Student: Which surface of the target does this nanobody cover?

Tutor: A patch made mostly of loops, with some strand and helix, on a type IV Mrr restriction endonuclease domain protein from Alphaproteobacteria. Every structure and binding effect here comes from computer prediction, not measurement.

Student: I number both chains sequentially, without an antibody scheme.

The target is: MINGEAARRKVATAFAEAVDELVRDRMDGLVEEPDITSRLGQRLEDRFDGQILAGHRVRVISETVTSHGRGSLEKPLGADLYVALSVEDACGLTTTKGVLIQAKRRDRLDPAGLSKQCRRMMHVTRKGSVAWIYTRTGVDVVRATDTTKKEWPVLSASQFFDAVLKCTLGDLRRVPNGSFGNRRALKAMLEKMGADNAIWLELQEQ

The starting nanobody is: QVQLQESGGGLVQAGGSLRLSCAASGSISSIYDRGWYRQAPGKQREFVAISSDGSPTYAGSVKGRFTISRDNAKNTVYLQMNSLEPEDTAVYYCNVLSRYTLYWGQGTQVTVSA

Predicted structure:
Amino acid sequence: MINGEAARRKVATAFAEAVDELVRDRMDGLVEEPDITSRLGQRLEDRFDGQILAGHRVRVISETVTSHGRGSLEKPLGADLYVALSVEDACGLTTTKGVLIQAKRRDRLDPAGLSKQCRRMMHVTRKGSVAWIYTRTGVDVVRATDTTKKEWPVLSASQFFDAVLKCTLGDLRRVPNGSFGNRRALKAMLEKMGADNAIWLELQEQ
Amino acid sequence: QVQLQESGGGLVQAGGSLRLSCAASGSISSIYDRGWYRQAPGKQREFVAISSDGSPTYAGSVKGRFTISRDNAKNTVYLQMNSLEPEDTAVYYCNVLSRYTLYWGQGTQVTVSA
């Protein structure tokens, strides 16, 4: 998606630092996972919207469930977060990846329950499904496909964003319709995916 | 392939004590924390305690009765369980989070009789 390894890694690190900082600052015993996850969209908007990062203009929009429509009433299948990441090159060609995320606090982790939730998400997208584990140091990421193993390989948040940006993680088909900035399209993905929160990040090569 | 092995489980009367141990079969680099979880029959696995660089964290139901500790030289984490109650009956699992991998133990049974 981004040409040049140095630019890609700078972007991945910047996004990871913002996410890790939010999580780290709120990993006391008083804040539960939904209260952490619901704040990610606004933090990324505040930090990056309209900024230039490694030769790319960043834009961010986000949506949250405002009623009992989150994950729909009949869905035990709900994800906590949907993320779309778009890169537009200098020729105007856009590539978008979608990711479904189940988030858990480290001290609320039930491996059988998380594995079951990850299997449900994999029916929607296999390569686009991950778990985010919230820790005192930030976010550790486990691929949904790895939650069935005896031990779970862990990615840092930086390695996660880098994997999405180099197209080794994420789903090209589970993406919002139309051009970036369409909040109705993002809200439609939130409802379609059964997610409580949705974030759409765009990088536009300058 | 590193494996975690729990030991020290067994049958104990209410009010009694047990000390669980969890040893790794090899080196684990860049450990972030070590933890204990438990699963009673018919229930979801629940958090018991985590030992990290800061103060330990405990579930409210075990606070004041259980103590997590570690021996870094032996690569071992311990759970001292005092004033045991029948509600503490469960399979106890240790767990290690490292920079690269989340490891799960196989579990040890703890049974507390009235």
């Amino acid at each position: 998606m981004i040409n040049g390894e140095a630019a890609r890694r700078k972007v991945a690190t910047a996004f990871a630092e913002a996410v890790d900082e939010l999580v780290r600052d709120r990993m006391d015993g008083l804040v539960e996972e939904p209260d952490i996850t619901s704040r990610l969209g606004q933090r990324l908007e505040d930090r990056f919207d309209g900024q230039i990062l490694a030769g790319h203009r960043v834009r961010v929009i986000s949506e949250t469930v405002t009623s009992h429509g989150r994950g729909s009433l009949e869905k035990p299948l709900g994800a906590d977060l949907y993320v779309a990441l778009s890169v537009e090159d200098a020729c105007g060609l856009t590539t978008t990846k979608g990711v479904l995320i189940q988030a858990k606090r480290r001290d609320r982790l039930d491996p059988a329950g998380l594995s079951k939730q990850c299997r449900r998400m994999m029916h929607v997208t296999r390569k686009g499904s991950v778990a985010w584990i919230y820790t005192r140091t930030g976010v550790d990421v486990v691929r949904a496909t790895d939650t069935t193993k005896k031990e779970w390989p862990v990615l840092s948040a930086s390695q996660f964003f880098d994997a999405v940006l180099k197209c080794t993680l994420g789903d090209l088909r589970r993406v919002p319709n139309g051009s970036f900035g369409n909040r109705r399209a993002l809200k439609a993905m939130l409802e379609k995916m059964g997610a409580d929160n949705a974030i759409w990040l765009e990088l536009q090569e300058q | 392939q590193v494996q975690l092995q729990e030991s020290g489980g067994g049958l104990v009367q209410a009010g009694g004590s047990l000390r669980l141990s969890c040893a790794a079969s090899g080196s684990i680099s860049s450990i972030y924390d070590r933890g204990w979880y438990r699963q009673a029959p018919g229930k979801q696995r629940e958090f018991v305690a985590i030992s990290s660089d800061g103060s330990p964290t405990y579930a409210g139901s075990v606070k004041g009765r259980f103590t997590i500790s570690r021996d870094n030289a032996k690569n071992t984490v311990y759970l001292q369980m005092n004033s045991l109650e029948p509600e503490d009956t469960a399979v106890y699992y240790c767990n290690v989070l490292s920079r690269y991998t989340l490891y799960w133990g196989q579990g040890t049974q703890v049974t507390v009789s009235a």

That design is our first reference, and mutations are always in the nanobody. Tyr100 in CDR3 makes a backbone-to-backbone hydrogen bond with target Val154. Before I order Tyr100 to Glu, does it hurt binding?

Tutor: Yes, predicted binding suffers badly, and no reliable pose emerges. Glu could make the same backbone bond, so that contact doesn't explain the loss.

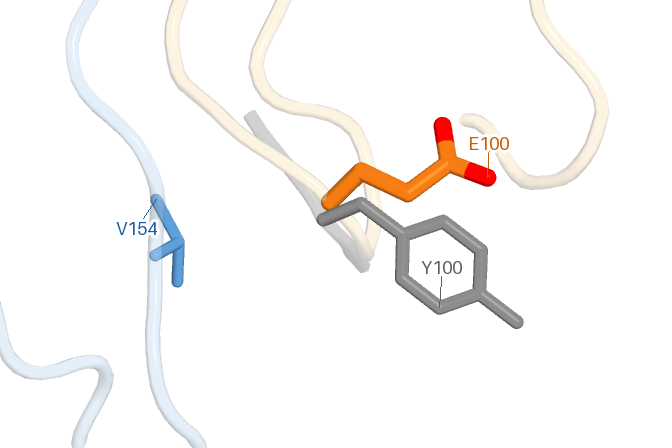
Tyr100 to Glu overlaid on the reference pose near target Val154, with the old side chain gray, the new one orange and target residues blue. Dashes in these pictures mark polar contacts in a single prediction; the text counts only contacts that most of the models share.

Student: Ser52 in CDR2 hydrogen-bonds to target Arg136. Would Ser52 to Glu make a stronger or weaker binder?

Tutor: Much weaker, by prediction, with no convincing placement. Glu might seem a natural partner for arginine, but it may be too long here.

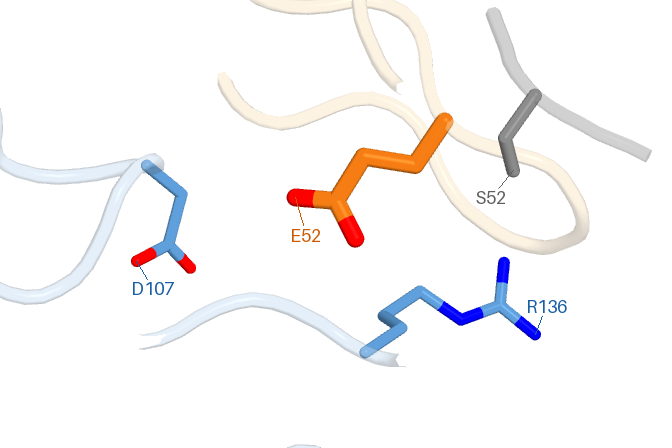
Ser52 to Glu beside target Asp107 and Arg136.

Student: Asp33 in CDR1 forms a salt bridge with target Arg106. Would Asp33 to Ser give me a better binder?

Tutor: No, a far worse one is expected, and the docking becomes uncertain. This reference probably depends on that charge pair.

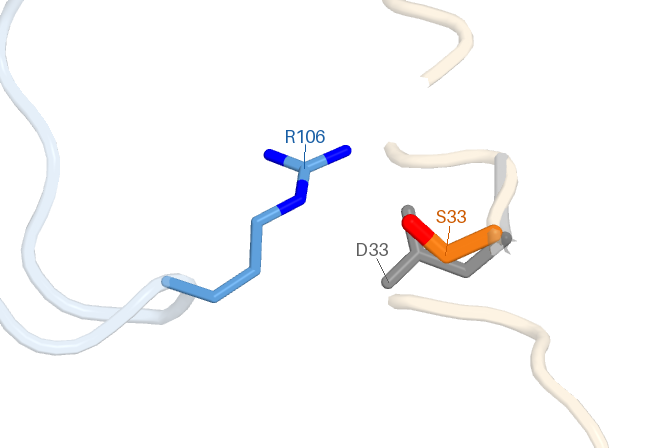
Asp33 to Ser overlaid on the reference pose near target Arg106.

Student: Leu102 in CDR3 rests against target Trp152, and their backbones hydrogen-bond. I claim Leu102 to Asn binds about as well as the reference. True or false?

Tutor: False; it is modelled as far worse, without a dependable pose. A polar amide likely suits this greasy spot poorly.

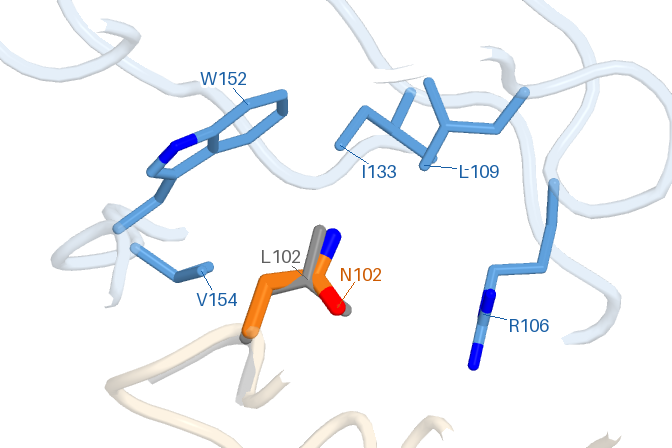
Leu102 to Asn overlaid on the reference pose near target Leu109, Ile133 and Trp152.

Student: Asn95 in CDR3 hydrogen-bonds to target Arg106. Does Asn95 to Pro hurt?

Tutor: Yes, severely in the prediction, which finds no settled complex. Proline's side chain cannot hydrogen-bond, and its ring may distort the base of CDR3.

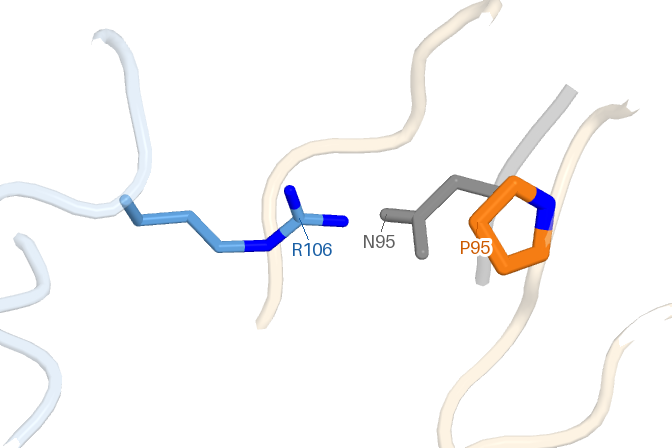
Asn95 to Pro beside target Arg106.

Student: Tyr32 in CDR1 only grazes target Asp140, while Leu102 lies against target Trp152. With Tyr32 to Arg and Leu102 to Asn together, is binding stronger or weaker?

Tutor: Much weaker, as computed, with no trustworthy pose. Asn102 did that alone, so we learn little about Arg32.

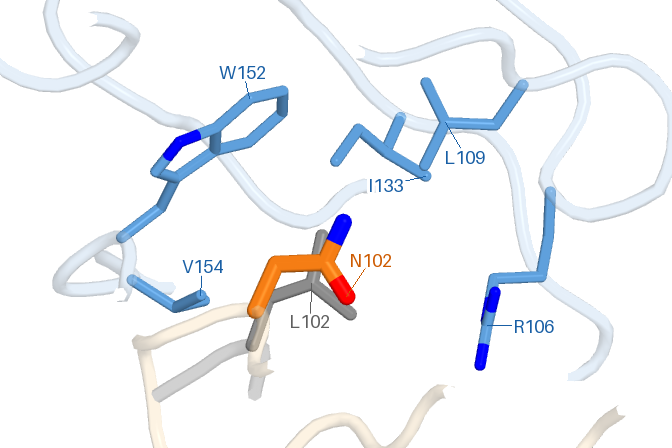
Leu102 to Asn from the double mutant, overlaid on the reference pose near target Ile133 and Trp152.

Student: Would Leu102 to Asp, at that same contact with target Trp152, give a better binder?

Tutor: No, a far worse one is predicted, again without a clear placement. Burying a charge among hydrophobic side chains is probably costly.

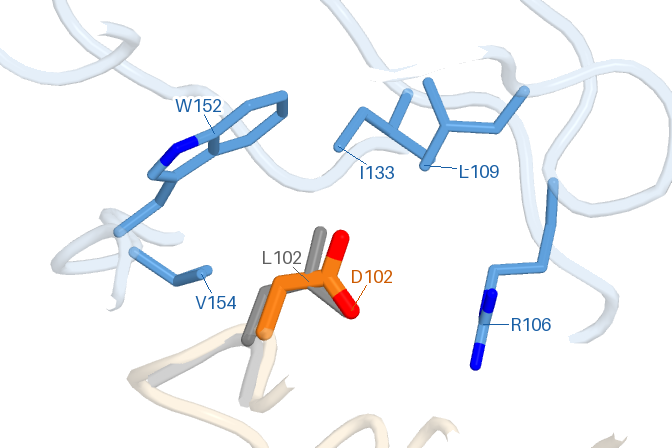
Leu102 to Asp overlaid on the reference pose near target Leu109, Ile133 and Trp152.

Student: Back to Tyr32, which brushes target Asp140. True or false: Tyr32 to Lys binds about like the reference?

Tutor: False; predicted binding is far better, and this candidate becomes the reference. Lys32 forms a salt bridge with target Asp140 and a hydrogen bond to target Thr137. A flexible, positive side chain seems to turn a marginal contact into an anchor.

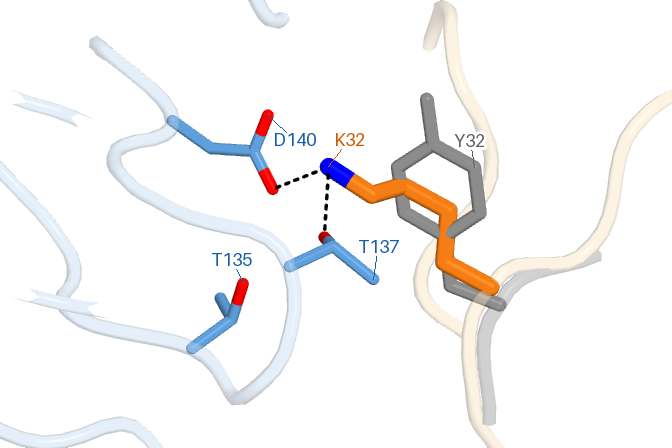
Tyr32 to Lys beside target Thr135, Thr137 and Asp140.

Student: Ile50 in CDR2 leans on target Arg106 and Asp107, and Leu102 on target Trp152. Before I order Ile50 to Met with Leu102 to Tyr, does the pair hurt?

Tutor: Yes, modelled binding drops sharply and the pose is unreliable. Tyr may be too bulky there, but either mutation could be responsible.

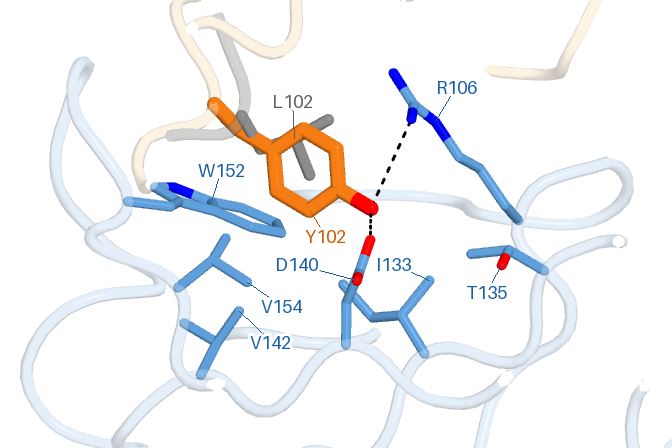
Leu102 to Tyr from the double mutant, near target Ile133, Val142 and Trp152.

Student: In this reference, Asp33 packs against target Arg106 as well as salt-bridging it. Is Asp33 to Ser now stronger or weaker?

Tutor: Neither; it is predicted to be comparable, and the reference stays. Ser33 hydrogen-bonds to Arg106, while binder Tyr37 loses contact with target Leu109. Presumably the Lys32 anchor makes the charge at 33 dispensable, so a mutation's effect depends on its background.

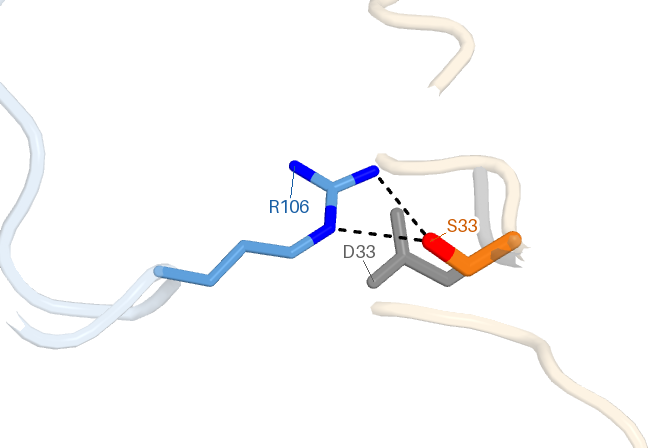
Asp33 to Ser beside target Arg106.

Student: Would Asp33 to Gln, replacing that same salt bridge to target Arg106, give me a better binder?

Tutor: No, a much worse one is expected, with no credible pose. Since Ser is tolerated alongside Lys32, the likelier problem is Gln's length rather than the missing charge.

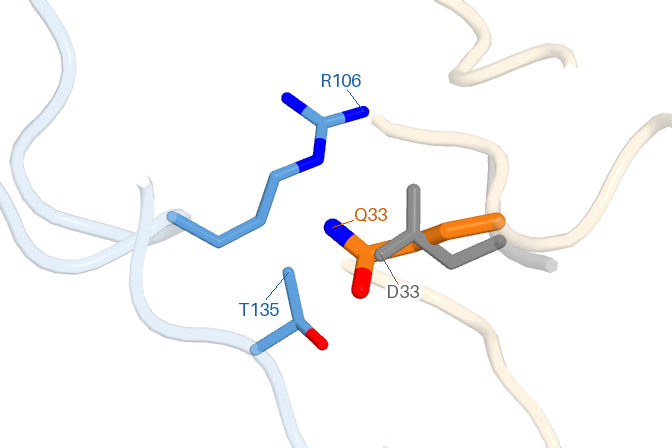
Asp33 to Gln overlaid on the reference pose near target Arg106 and Thr135.

Student: Leu102 touches target Trp152, and neighbouring Tyr103 lies against target Glu151. I claim Leu102 to Met plus Tyr103 to Arg binds about like the reference. True or false?

Tutor: False; it is computed to bind better, and becomes the reference. Met102 keeps the Trp152 contacts and also reaches target Leu109 and Ile133. Arg103 adds a salt bridge with Glu151, to which binder Thr101 now hydrogen-bonds. A pliable hydrophobic chain and a complementary charge both make sense, but neither can be credited alone.

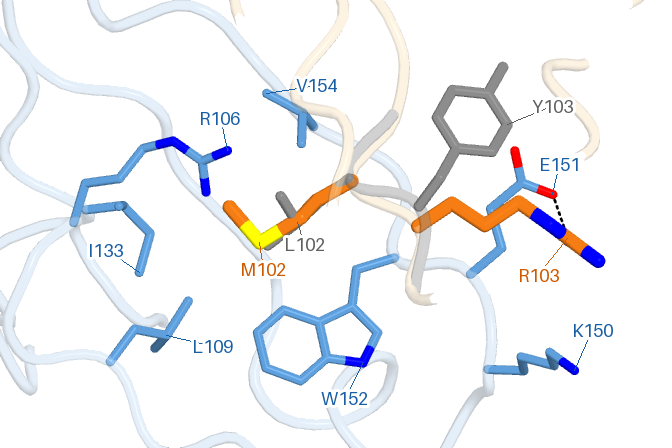
Leu102 to Met and Tyr103 to Arg near target Leu109, Ile133, Glu151 and Trp152.

Student: Lys32 has its salt bridge to target Asp140. Does reverting it, Lys32 to Tyr, hurt?

Tutor: Yes, predicted binding suffers greatly, so Lys stays. Tyr32 hydrogen-bonds to Asp140, and binder Met102 loses target Ile133. A neutral hydrogen bond apparently cannot replace the charge pair.

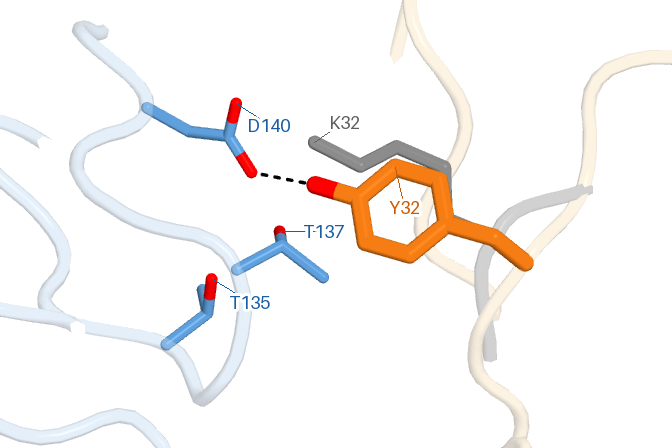
Lys32 to Tyr beside target Thr135, Thr137 and Asp140.

Student: Ile50 contacts target Arg106, and Tyr100 has its backbone bond to target Val154. Is Ile50 to Val with Tyr100 to Trp stronger or weaker?

Tutor: Weaker in the prediction, so neither is kept. Both contacts survive, though the framework shifts: binder Tyr37 trades its hydrogen bond to the backbone of target Arg106 for one to that of Leu109. The contacts don't explain the decline or single out either mutation.

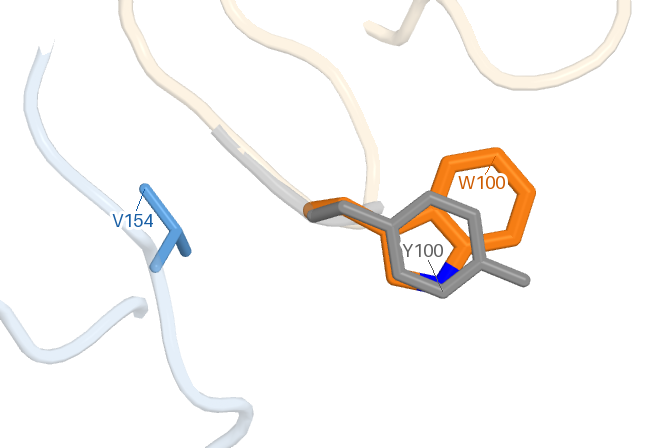
Tyr100 to Trp from the double mutant, beside target Val154.

Student: Asp33 pairs with target Arg106, which Val96 in CDR3 hardly reaches. Would Asp33 to Pro with Val96 to Leu give a better binder?

Tutor: No, the modelled result is far worse, with no firm placement. Proline offers Arg106 no polar partner and may bend CDR1, though Leu96 could contribute too.

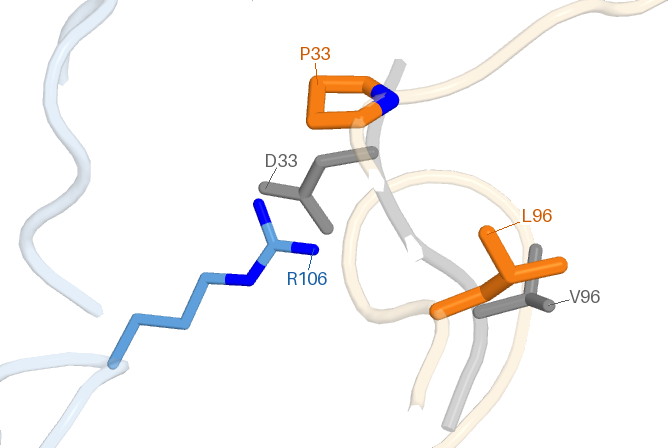
Asp33 to Pro and Val96 to Leu near target Arg106.

Student: Leu97 in CDR3 sits against target Arg106 and Asp140. True or false: Leu97 to Trp binds about like the reference?

Tutor: False; it is predicted to bind better and becomes the reference. Trp97 keeps both contacts, hydrogen-bonds to Asp140, and extends to target Leu109, Ile133, Val142, Trp152 and Val154. Its large ring probably fills a hydrophobic hollow that leucine leaves partly empty.

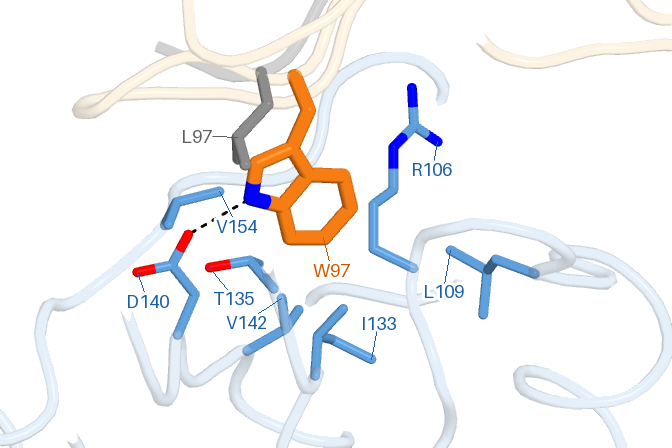
Leu97 to Trp among target Arg106, Leu109, Ile133, Asp140, Val142 and Val154.

Student: Which design is best overall?

Tutor: That one, carrying Lys32, Trp97, Met102 and Arg103. It has a confidently modelled interface and is predicted to bind far better than the start.

Its sequence is: QVQLQESGGGLVQAGGSLRLSCAASGSISSIKDRGWYRQAPGKQREFVAISSDGSPTYAGSVKGRFTISRDNAKNTVYLQMNSLEPEDTAVYYCNVWSRYTMRWGQGTQVTVSA

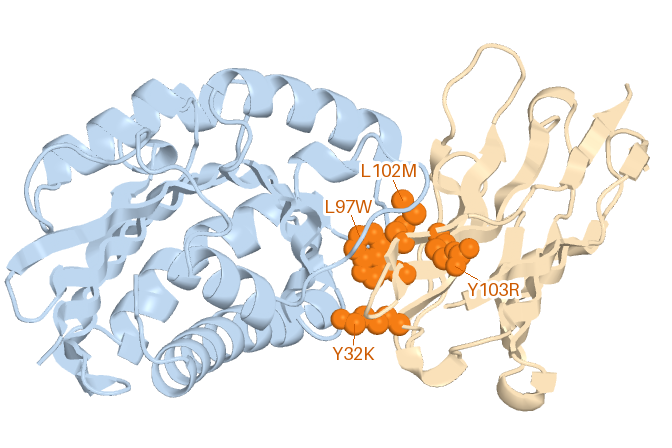
The final complex, with the target pale blue, the binder pale orange and side chains that differ from the start as orange spheres.

Student: So what does this target want from a binder?

Tutor: The predictions favor a hydrophobic centre ringed by matched charges. Binder Trp97 covers the patch around target Leu109, Ile133 and Trp152, with Leu or Met beside it at 102. Lys32 pairs with target Asp140, and Arg103, seen only together with Met102, lies against target Glu151. Target Arg106 is met by binder Asn95 and a short polar residue at 33: Asp, or Ser once Lys32 is present. Binder positions 100 and 102 hold the backbone of target Val154 and Trp152.

The predictions also favor keeping binder Ser52 and Tyr100, and avoiding Glu at either, Asn or Asp at 102, Gln at 33 and Pro at 95. Pro33, Tyr102 and changes to Ile50 are suspect, but appear only in pairs.